# Side-chain preferences of a minibinder against LptE

LptE is a lipoprotein that helps assemble lipopolysaccharide in the outer membrane of Gram-negative bacteria. The target here comes from a Xanthomonadales bacterium, and the site combines strands, neighbouring loops and one face of a helix. All structures and outcomes below are computed predictions, not measurements.

Target sequence: MFQLTRYALCLCLVLLAGCGFQLRQAAPLPAALSQVQVVQLDPLGLLSRQLERELVQAGARLAESDAATLEVVSERFDRRVLAVDSRARVSEYELELRVAFRLSDAAGKELIAREEFVLTRDYAFDELAAIGASQEEALIREELTRDAARRILQRATGAIQ

Starting binder, 63 residues: SQAEEKIESLKIQRRETIKDIIKAIREIKRKGGASESDIFFLRHLIDQLEIQTTLLIEAIRAA

Computed backbone of the complex, before any changes:
Amino acid sequence: MFQLTRYALCLCLVLLAGCGFQLRQAAPLPAALSQVQVVQLDPLGLLSRQLERELVQAGARLAESDAATLEVVSERFDRRVLAVDSRARVSEYELELRVAFRLSDAAGKELIAREEFVLTRDYAFDELAAIGASQEEALIREELTRDAARRILQRATGAIQ
Amino acid sequence: SQAEEKIESLKIQRRETIKDIIKAIREIKRKGGASESDIFFLRHLIDQLEIQTTLLIEAIRAA
Repeated sequence: MFQLTRYALCLCLVLLAGCGFQLRQAAPLPAALSQVQVVQLDPLGLLSRQLERELVQAGARLAESDAATLEVVSERFDRRVLAVDSRARVSEYELELRVAFRLSDAAGKELIAREEFVLTRDYAFDELAAIGASQEEALIREELTRDAARRILQRATGAIQ
Repeated sequence: SQAEEKIESLKIQRRETIKDIIKAIREIKRKGGASESDIFFLRHLIDQLEIQTTLLIEAIRAA
């Protein structure tokens, strides 16, 4: 019986756990993002608060002066029918989040011109479970918003290198 | 024919969706307001009516 495979598997798991901790502490924010202001004119928009959370978690300070400006230019959810059943009743929806944003440094120099992206999630719909479907859609909206905030942060970090 | 059966089925389903919309509106009126889930369900029925209407028009054009 060869125990080298089990020994190698245990060692691999330990190495993955160690690398995961260090990689989760990942590259620090660029100095240009150490102080940041997030702006969104839409009073119903949720993405700016999520962006602020992601930035603070990454080590930024929220400030109004001597700060980069990250603007959420637009944030729009749309829902469309993906599929119908044999009775032509809706059986699947796609939820779409379309975002436009831009980034300037503390001096007002443009770091990212207005840039647009789209995130989507599909979900099954059952009319007999409509309350559950409403709750599922709300969770998907929340997930899309978090994913959009992370994508913007990744894009902003990459642009300053 | 197959085309006529498809058209008739779509007419029936579309009519049922219209009845469901009317029922949903009556329920909202009865309880004096719309909850978030009431609005969600009403929007779903409107989306369903829209797709059923599109499918019906396409079926008629193909026949």

The binder makes most of its contacts through its second helix, from Phe40 to Gln52, while Gln13 and Asp20 of its first helix meet the target's Arg87 and Arg89. Each variant is built from and compared with the current lead, initially the starting design. Mutations always refer to the binder.

## The middle of the second helix

With H44D, the binder is predicted to bind far worse. Its original His44 rests against the target's Val90, Phe125 and Glu127 and hydrogen-bonds to Tyr93 and Glu127. The variant cannot be placed reliably, but aspartate plausibly suffers from lacking the ring and bringing negative charge near Glu127.

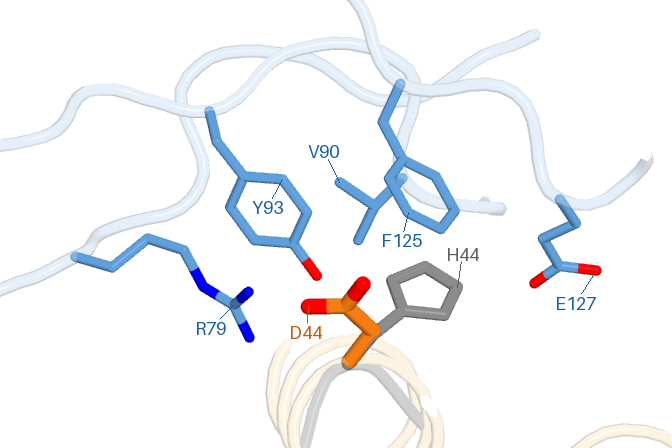
H44D laid onto the earlier pose near Val90, Tyr93, Phe125 and Glu127, with the old side chain gray, the new one orange and target residues blue. In every panel, a dashed line is a polar contact in that particular model; the discussion ignores those that don't recur across predictions.

F41Y leaves predicted binding essentially unchanged. The binder's Phe41 lies against the target's Glu127 and Ala130, whereas tyrosine only grazes them, and binder His44 loses its contact with Glu127. These interactions appear to matter little, and the starting design remains the current lead.

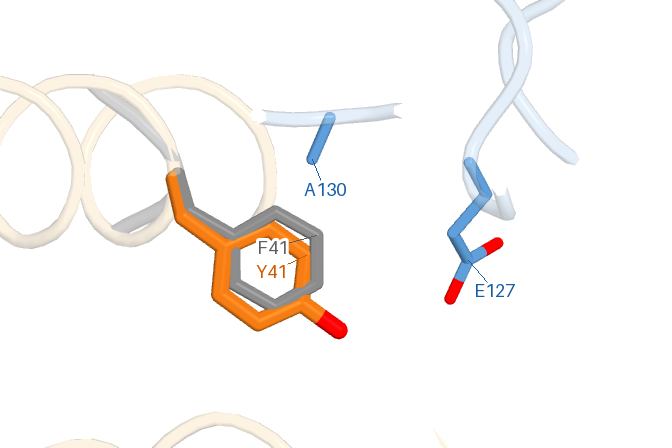
F41Y beside the target's Glu127 and Ala130.

The combination of S37H, F40N and H44W is a much poorer predicted binder. The binder's Ser37 has no steady partner, but its Phe40 covers the target's Phe125, Ala133, Ser134 and Glu137. Asparagine removes that broad nonpolar surface, and tryptophan may crowd the space histidine occupies. With no dependable model of the complex, the causes cannot be separated.

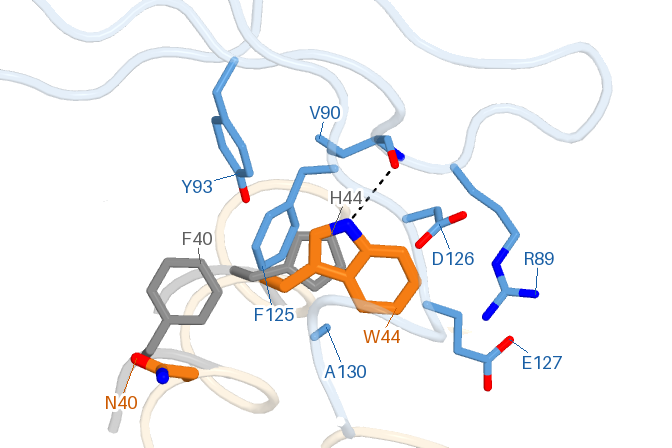
H44W and F40N with target residues including Val90, Tyr93, Phe125 and Glu127.

Together, F41Y, D47L and I51V are predicted to bind better, and this variant becomes the current lead. The binder's Asp47 forms a salt bridge with the target's Arg79 and touches Tyr93; leucine gives up the bridge and nestles against both. At position 51, valine meets the target's Val81 where isoleucine meets Val84, while Tyr41 rests on Ala130. Binder Phe40 also gains contact with Arg79, and binder Arg43 is no longer close to the like charges of Arg79 and Arg141.

Arginine's long hydrocarbon stem can support a nonpolar neighbour, so better packing and less repulsion may outweigh the lost salt bridge. Neither D47L nor I51V is tested alone, however.

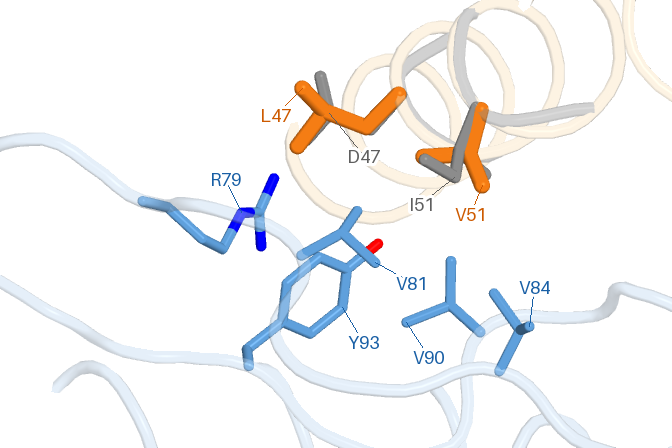
D47L and I51V among the target's Arg79, Val81, Val84 and Tyr93.

Reverting with Y41F makes no appreciable difference to predicted binding. Phenylalanine touches the target's Glu127 as well as Ala130, and binder His44 and Gln48 form hydrogen bonds to Glu127. The current lead keeps Tyr41, but since either ring serves, the preceding gain probably comes from position 47, position 51 or both.

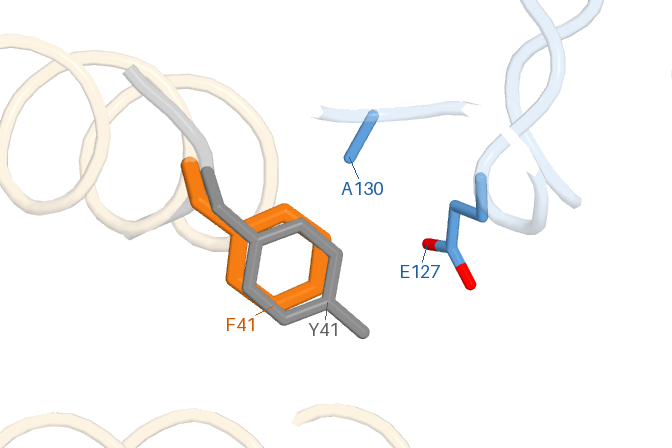
Y41F next to the target's Glu127 and Ala130.

## The flanks of the second helix

After S37N, predicted binding is again about the same. The binder's serine only brushes the target's Ile131 and Ser134; asparagine hydrogen-bonds to Ser134, while binder Tyr41 shifts from Ala130 to a hydrogen bond with Glu127. Such bonds may do little more than replace bonds to water. The mutation is not kept.

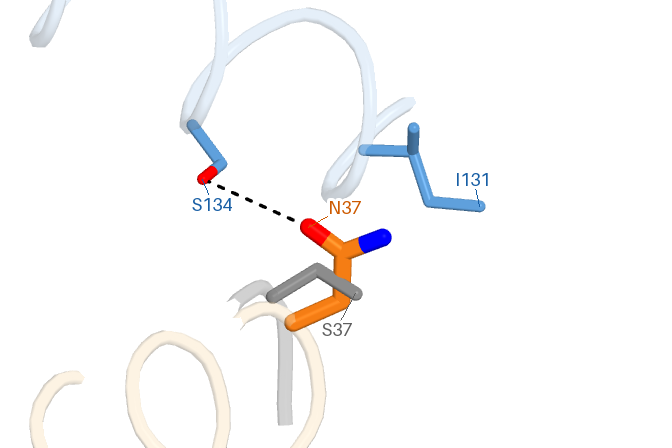
S37N near the target's Ile131 and Ser134.

L10K, E36M and V51L in combination are expected to reduce affinity sharply. The binder's Leu10 and Glu36 have only marginal contacts, with the target's Ala88 and Ser134 respectively, and their replacements have no steady ones. Leu51 skims Val81 and Val84 instead of settling against Val81 as valine does. Binder Gln13 also loses a hydrogen bond to Arg89, and Gln52 its packing against Ala88. A poorer fit at position 51 may contribute, but its effect is not isolated.

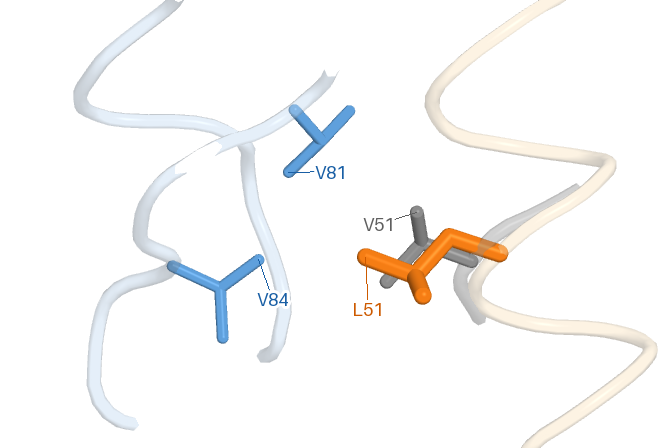
V51L facing the target's Val81 and Val84.

Predicted binding is greatly reduced by S37N, F40D and Q48I, and the binder finds no reliable placement. Aspartate replaces the Phe40 ring with a negative charge near the target's Glu137. Isoleucine lacks the amide with which binder Gln48 hydrogen-bonds to the backbone of the target's Val90. Since S37N is neutral alone, these two mutations are the likelier causes.

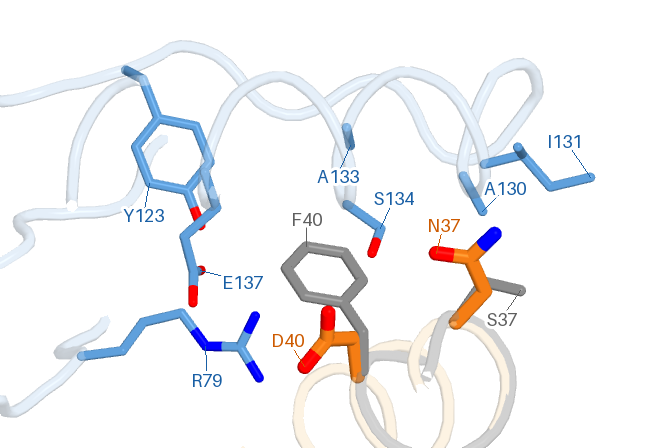
F40D and S37N laid onto the earlier pose, near the target's Arg79, Ile131, Ala133, Ser134 and Glu137.

Q48N alone is predicted to bind much worse. The binder's glutamine lies along the target's Arg89 and Val90. Asparagine, one methylene shorter, keeps the Arg89 contact and the bond to the Val90 backbone, and even adds one to Glu127. It loses the packing against Val90, however, and binder Gln13 loses its bond to Arg89. Reach may matter here, although the contacts do not fully explain so large a drop.

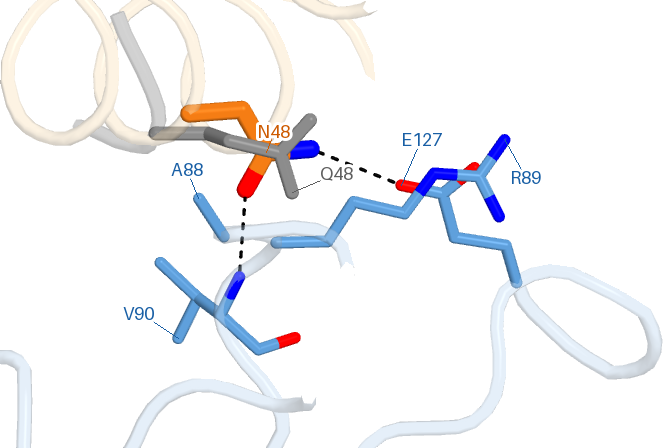
Q48N beside the target's Ala88, Arg89, Val90 and Glu127.

F40L gives a poorer predicted binder. Leucine retains the contacts with the target's Arg79, Ser134 and Glu137, including a backbone hydrogen bond to Arg79, but no longer reaches Phe125 or Ala133. Binder His44 regains Glu127 without making up the difference. Nonpolar character alone seems insufficient, as the phenyl ring spans more of this patch.

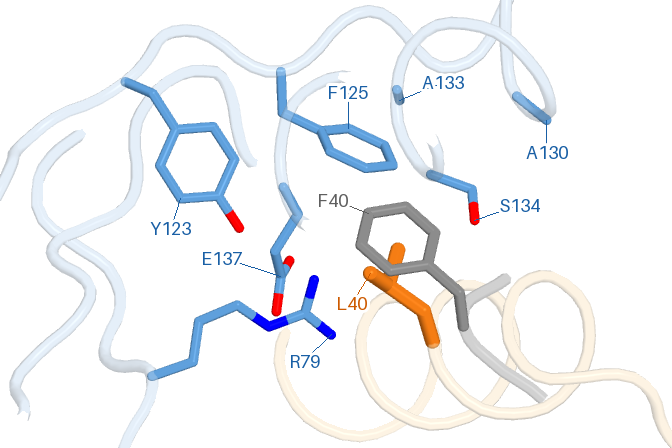
F40L among the target's Arg79, Phe125, Ala133, Ser134 and Glu137.

## Contacts with the target's loops

H44F is expected to reduce affinity severely, and yields no trustworthy complex. In the current lead, His44 sits against the target's Val90 and Phe125 and hydrogen-bonds to Tyr93. Phenylalanine keeps a ring but is larger and has no nitrogen for that bond. Taken with the aspartate result, this suggests a need for both compact ring shape and polarity.

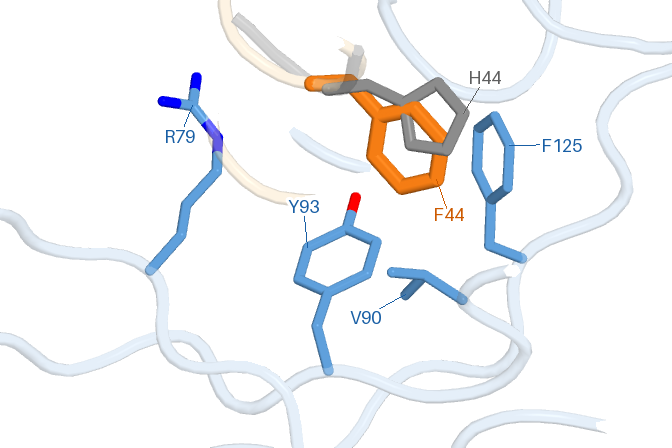
H44F with the target's Arg79, Val90, Tyr93 and Phe125.

In the first helix, L10E is predicted to bind worse. Both leucine and glutamate make only glancing contact with the target's Ala88, so the direct contacts explain little. Binder Gln13 loses its bond to Arg89 and Tyr41 its contact with Ala130, which hints at an indirect effect on how the helices sit.

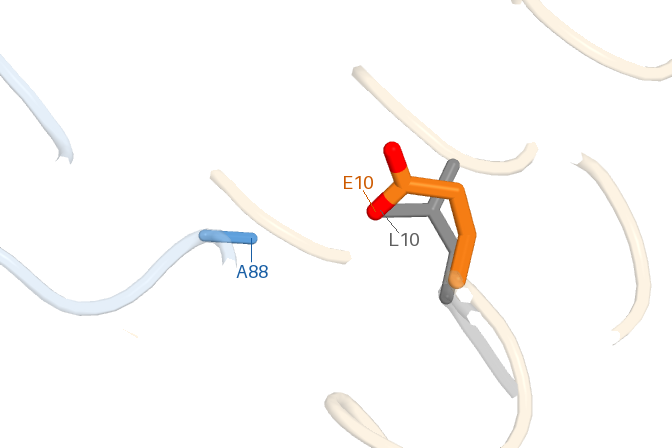
L10E near the target's Ala88.

H44D, now made in the current lead, is once more a far poorer predicted binder, with no settled position on the target. His44 has no bond to the target's Glu127 to lose in this background, so its fit among Val90, Tyr93 and Phe125 is probably the more important contribution.

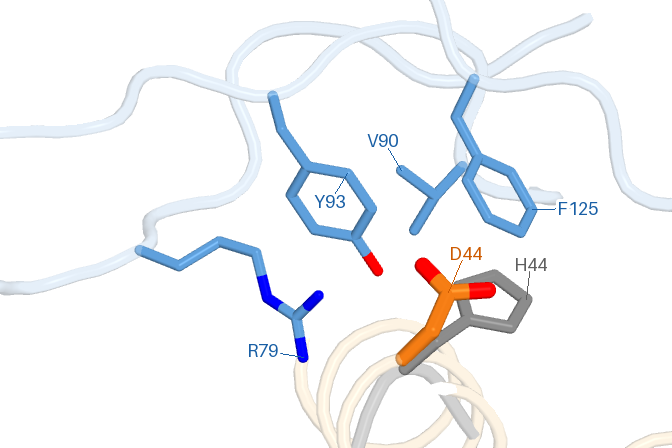
H44D laid onto the earlier pose, beside the target's Arg79, Val90, Tyr93 and Phe125.

With Q52I, predicted binding falls steeply. The binder's Gln52 both leans on the target's Ala88 and hydrogen-bonds to its backbone, whereas isoleucine hardly reaches it. An exposed loop backbone offers polar groups that a branched hydrocarbon cannot satisfy, which likely accounts for the loss.

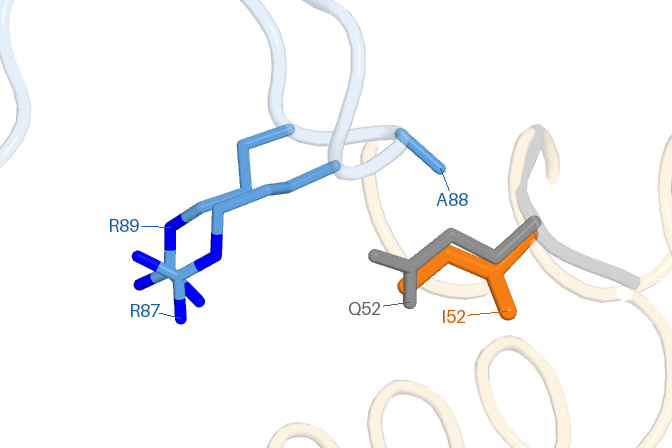
Q52I alongside the target's Arg87, Ala88 and Arg89.

## Contacts spread across both helices

The variant carrying Q13W, F40K and Q52K is predicted to bind far worse, and its position on the target is uncertain. Tryptophan replaces a glutamine that touches the target's Arg87 and bonds to Arg89. Lysines displace the Phe40 ring and the Gln52 amide, adding positive charge to a site already rich in arginine. Any of these could be responsible.

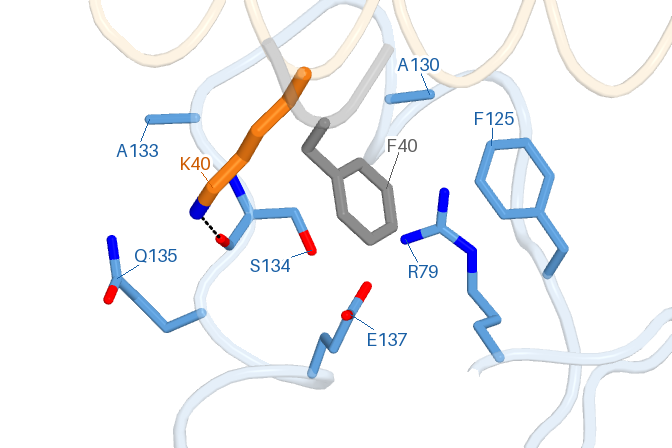
F40K with target residues including Arg79, Phe125, Ala133, Ser134 and Glu137.

R43E, H44F and Q48R likewise reduce predicted binding greatly, leaving no credible arrangement to inspect. The binder's Arg43 only just meets the target's Arg79, and glutamate might complement that charge. However, H44F is damaging by itself, and arginine at position 48 would lie near the target's Arg89. The effect of R43E remains unknown.

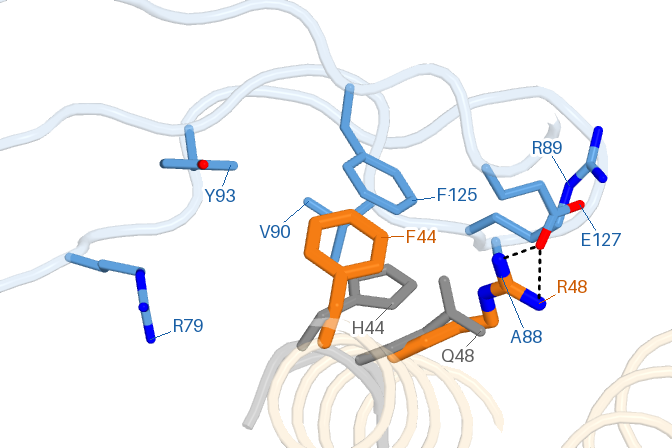
H44F and Q48R near the target's Arg89, Val90, Tyr93 and Phe125.

A much poorer predicted binder also results from F40Y, Y41E and H44D. Position 40 gains a hydroxyl, while the rings at 41 and 44 give way to acids near the target's Glu127, where repulsion is plausible. The complex cannot be modelled with confidence, and because H44D alone does as much harm, little can be concluded about the other two.

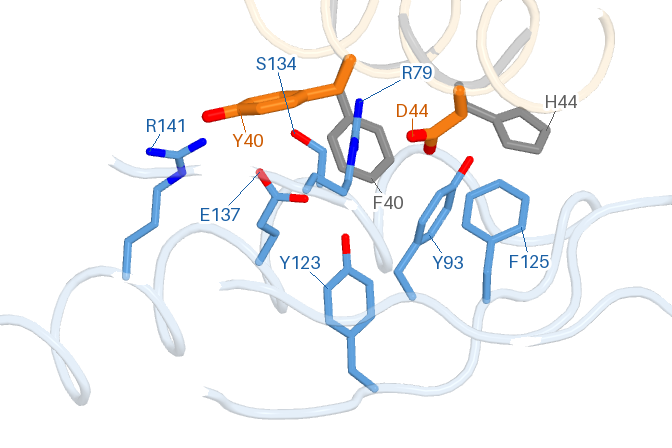
F40Y and H44D laid onto the earlier pose, near the target's Arg79, Tyr93, Phe125, Ser134 and Glu137.

S37F is expected to enhance affinity, and the variant becomes the current lead. Where the binder's serine scarcely meets the target helix, phenylalanine lies across its Ala130, Ile131 and Ser134. Given that asparagine's hydrogen bond brings no predicted gain, the benefit probably comes from covering nonpolar surface.

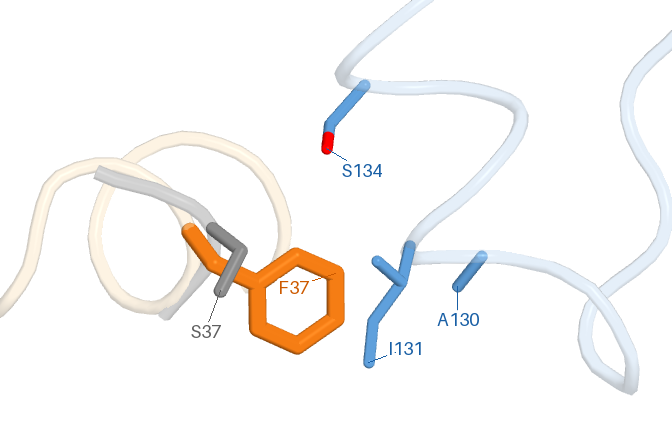
S37F against the target's Ala130, Ile131 and Ser134.

E16R, D20K and R43H together are predicted to bind much worse, with no well-defined placement. The binder's Glu16 lightly contacts the target's Arg89, its Asp20 lies near the like charge of Glu127, and its Arg43 grazes Arg79. Lysine could relieve the repulsion at Glu127, but two new positive charges near Arg87 and Arg89 may cost more. The individual effects are unresolved.

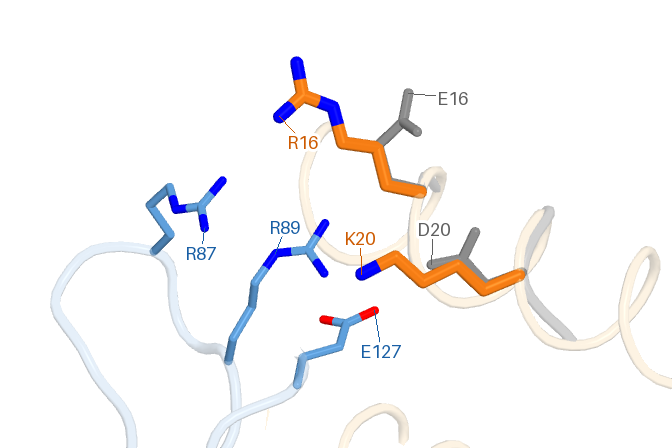
D20K and E16R laid onto the earlier pose, near the target's Arg87, Arg89 and Glu127.

## The interface as a whole

The best design overall carries S37F, F41Y, D47L and I51V. It is predicted to bind far better than the starting design, and its interface is modelled with confidence.

Final sequence: SQAEEKIESLKIQRRETIKDIIKAIREIKRKGGASEFDIFYLRHLILQLEVQTTLLIEAIRAA

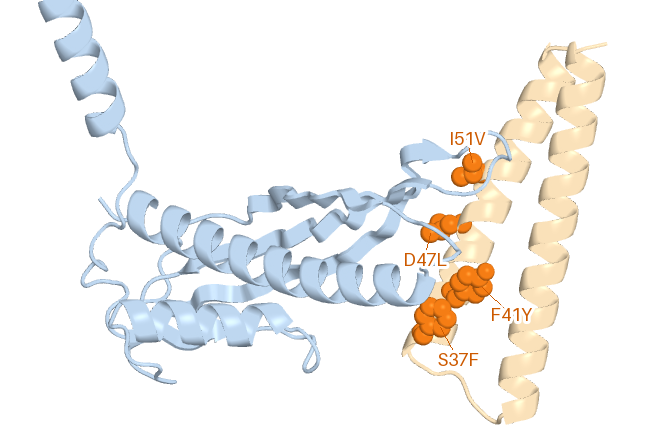
The final complex, with the target pale blue, the binder pale orange and side chains that differ from the start as orange spheres.

The predictions favor a binder helix that combines nonpolar packing with a few closely fitted polar groups. Phenylalanine at binder position 37 covers the target helix around Ile131, and another at 40 spans Arg79, Phe125, Ala133, Ser134 and Glu137. Position 41 accepts phenylalanine or tyrosine. Leucine at 47, against Arg79 and Tyr93, and valine at 51, against Val81, are favored as a pair.

The polar requirements appear strict: histidine at binder position 44 for the target's Val90, Tyr93 and Phe125, and glutamines at 48 and 52 for the backbones of Val90 and Ala88. The predictions argue against aspartate or phenylalanine at 44, a smaller side chain at 40, a shorter amide at 48, isoleucine at 52 and glutamate at 10. Added positive charge near the target's arginines is also suspect, though tested only in combinations. Extra hydrogen bonds to Glu127 or Ser134 bring no evident predicted benefit.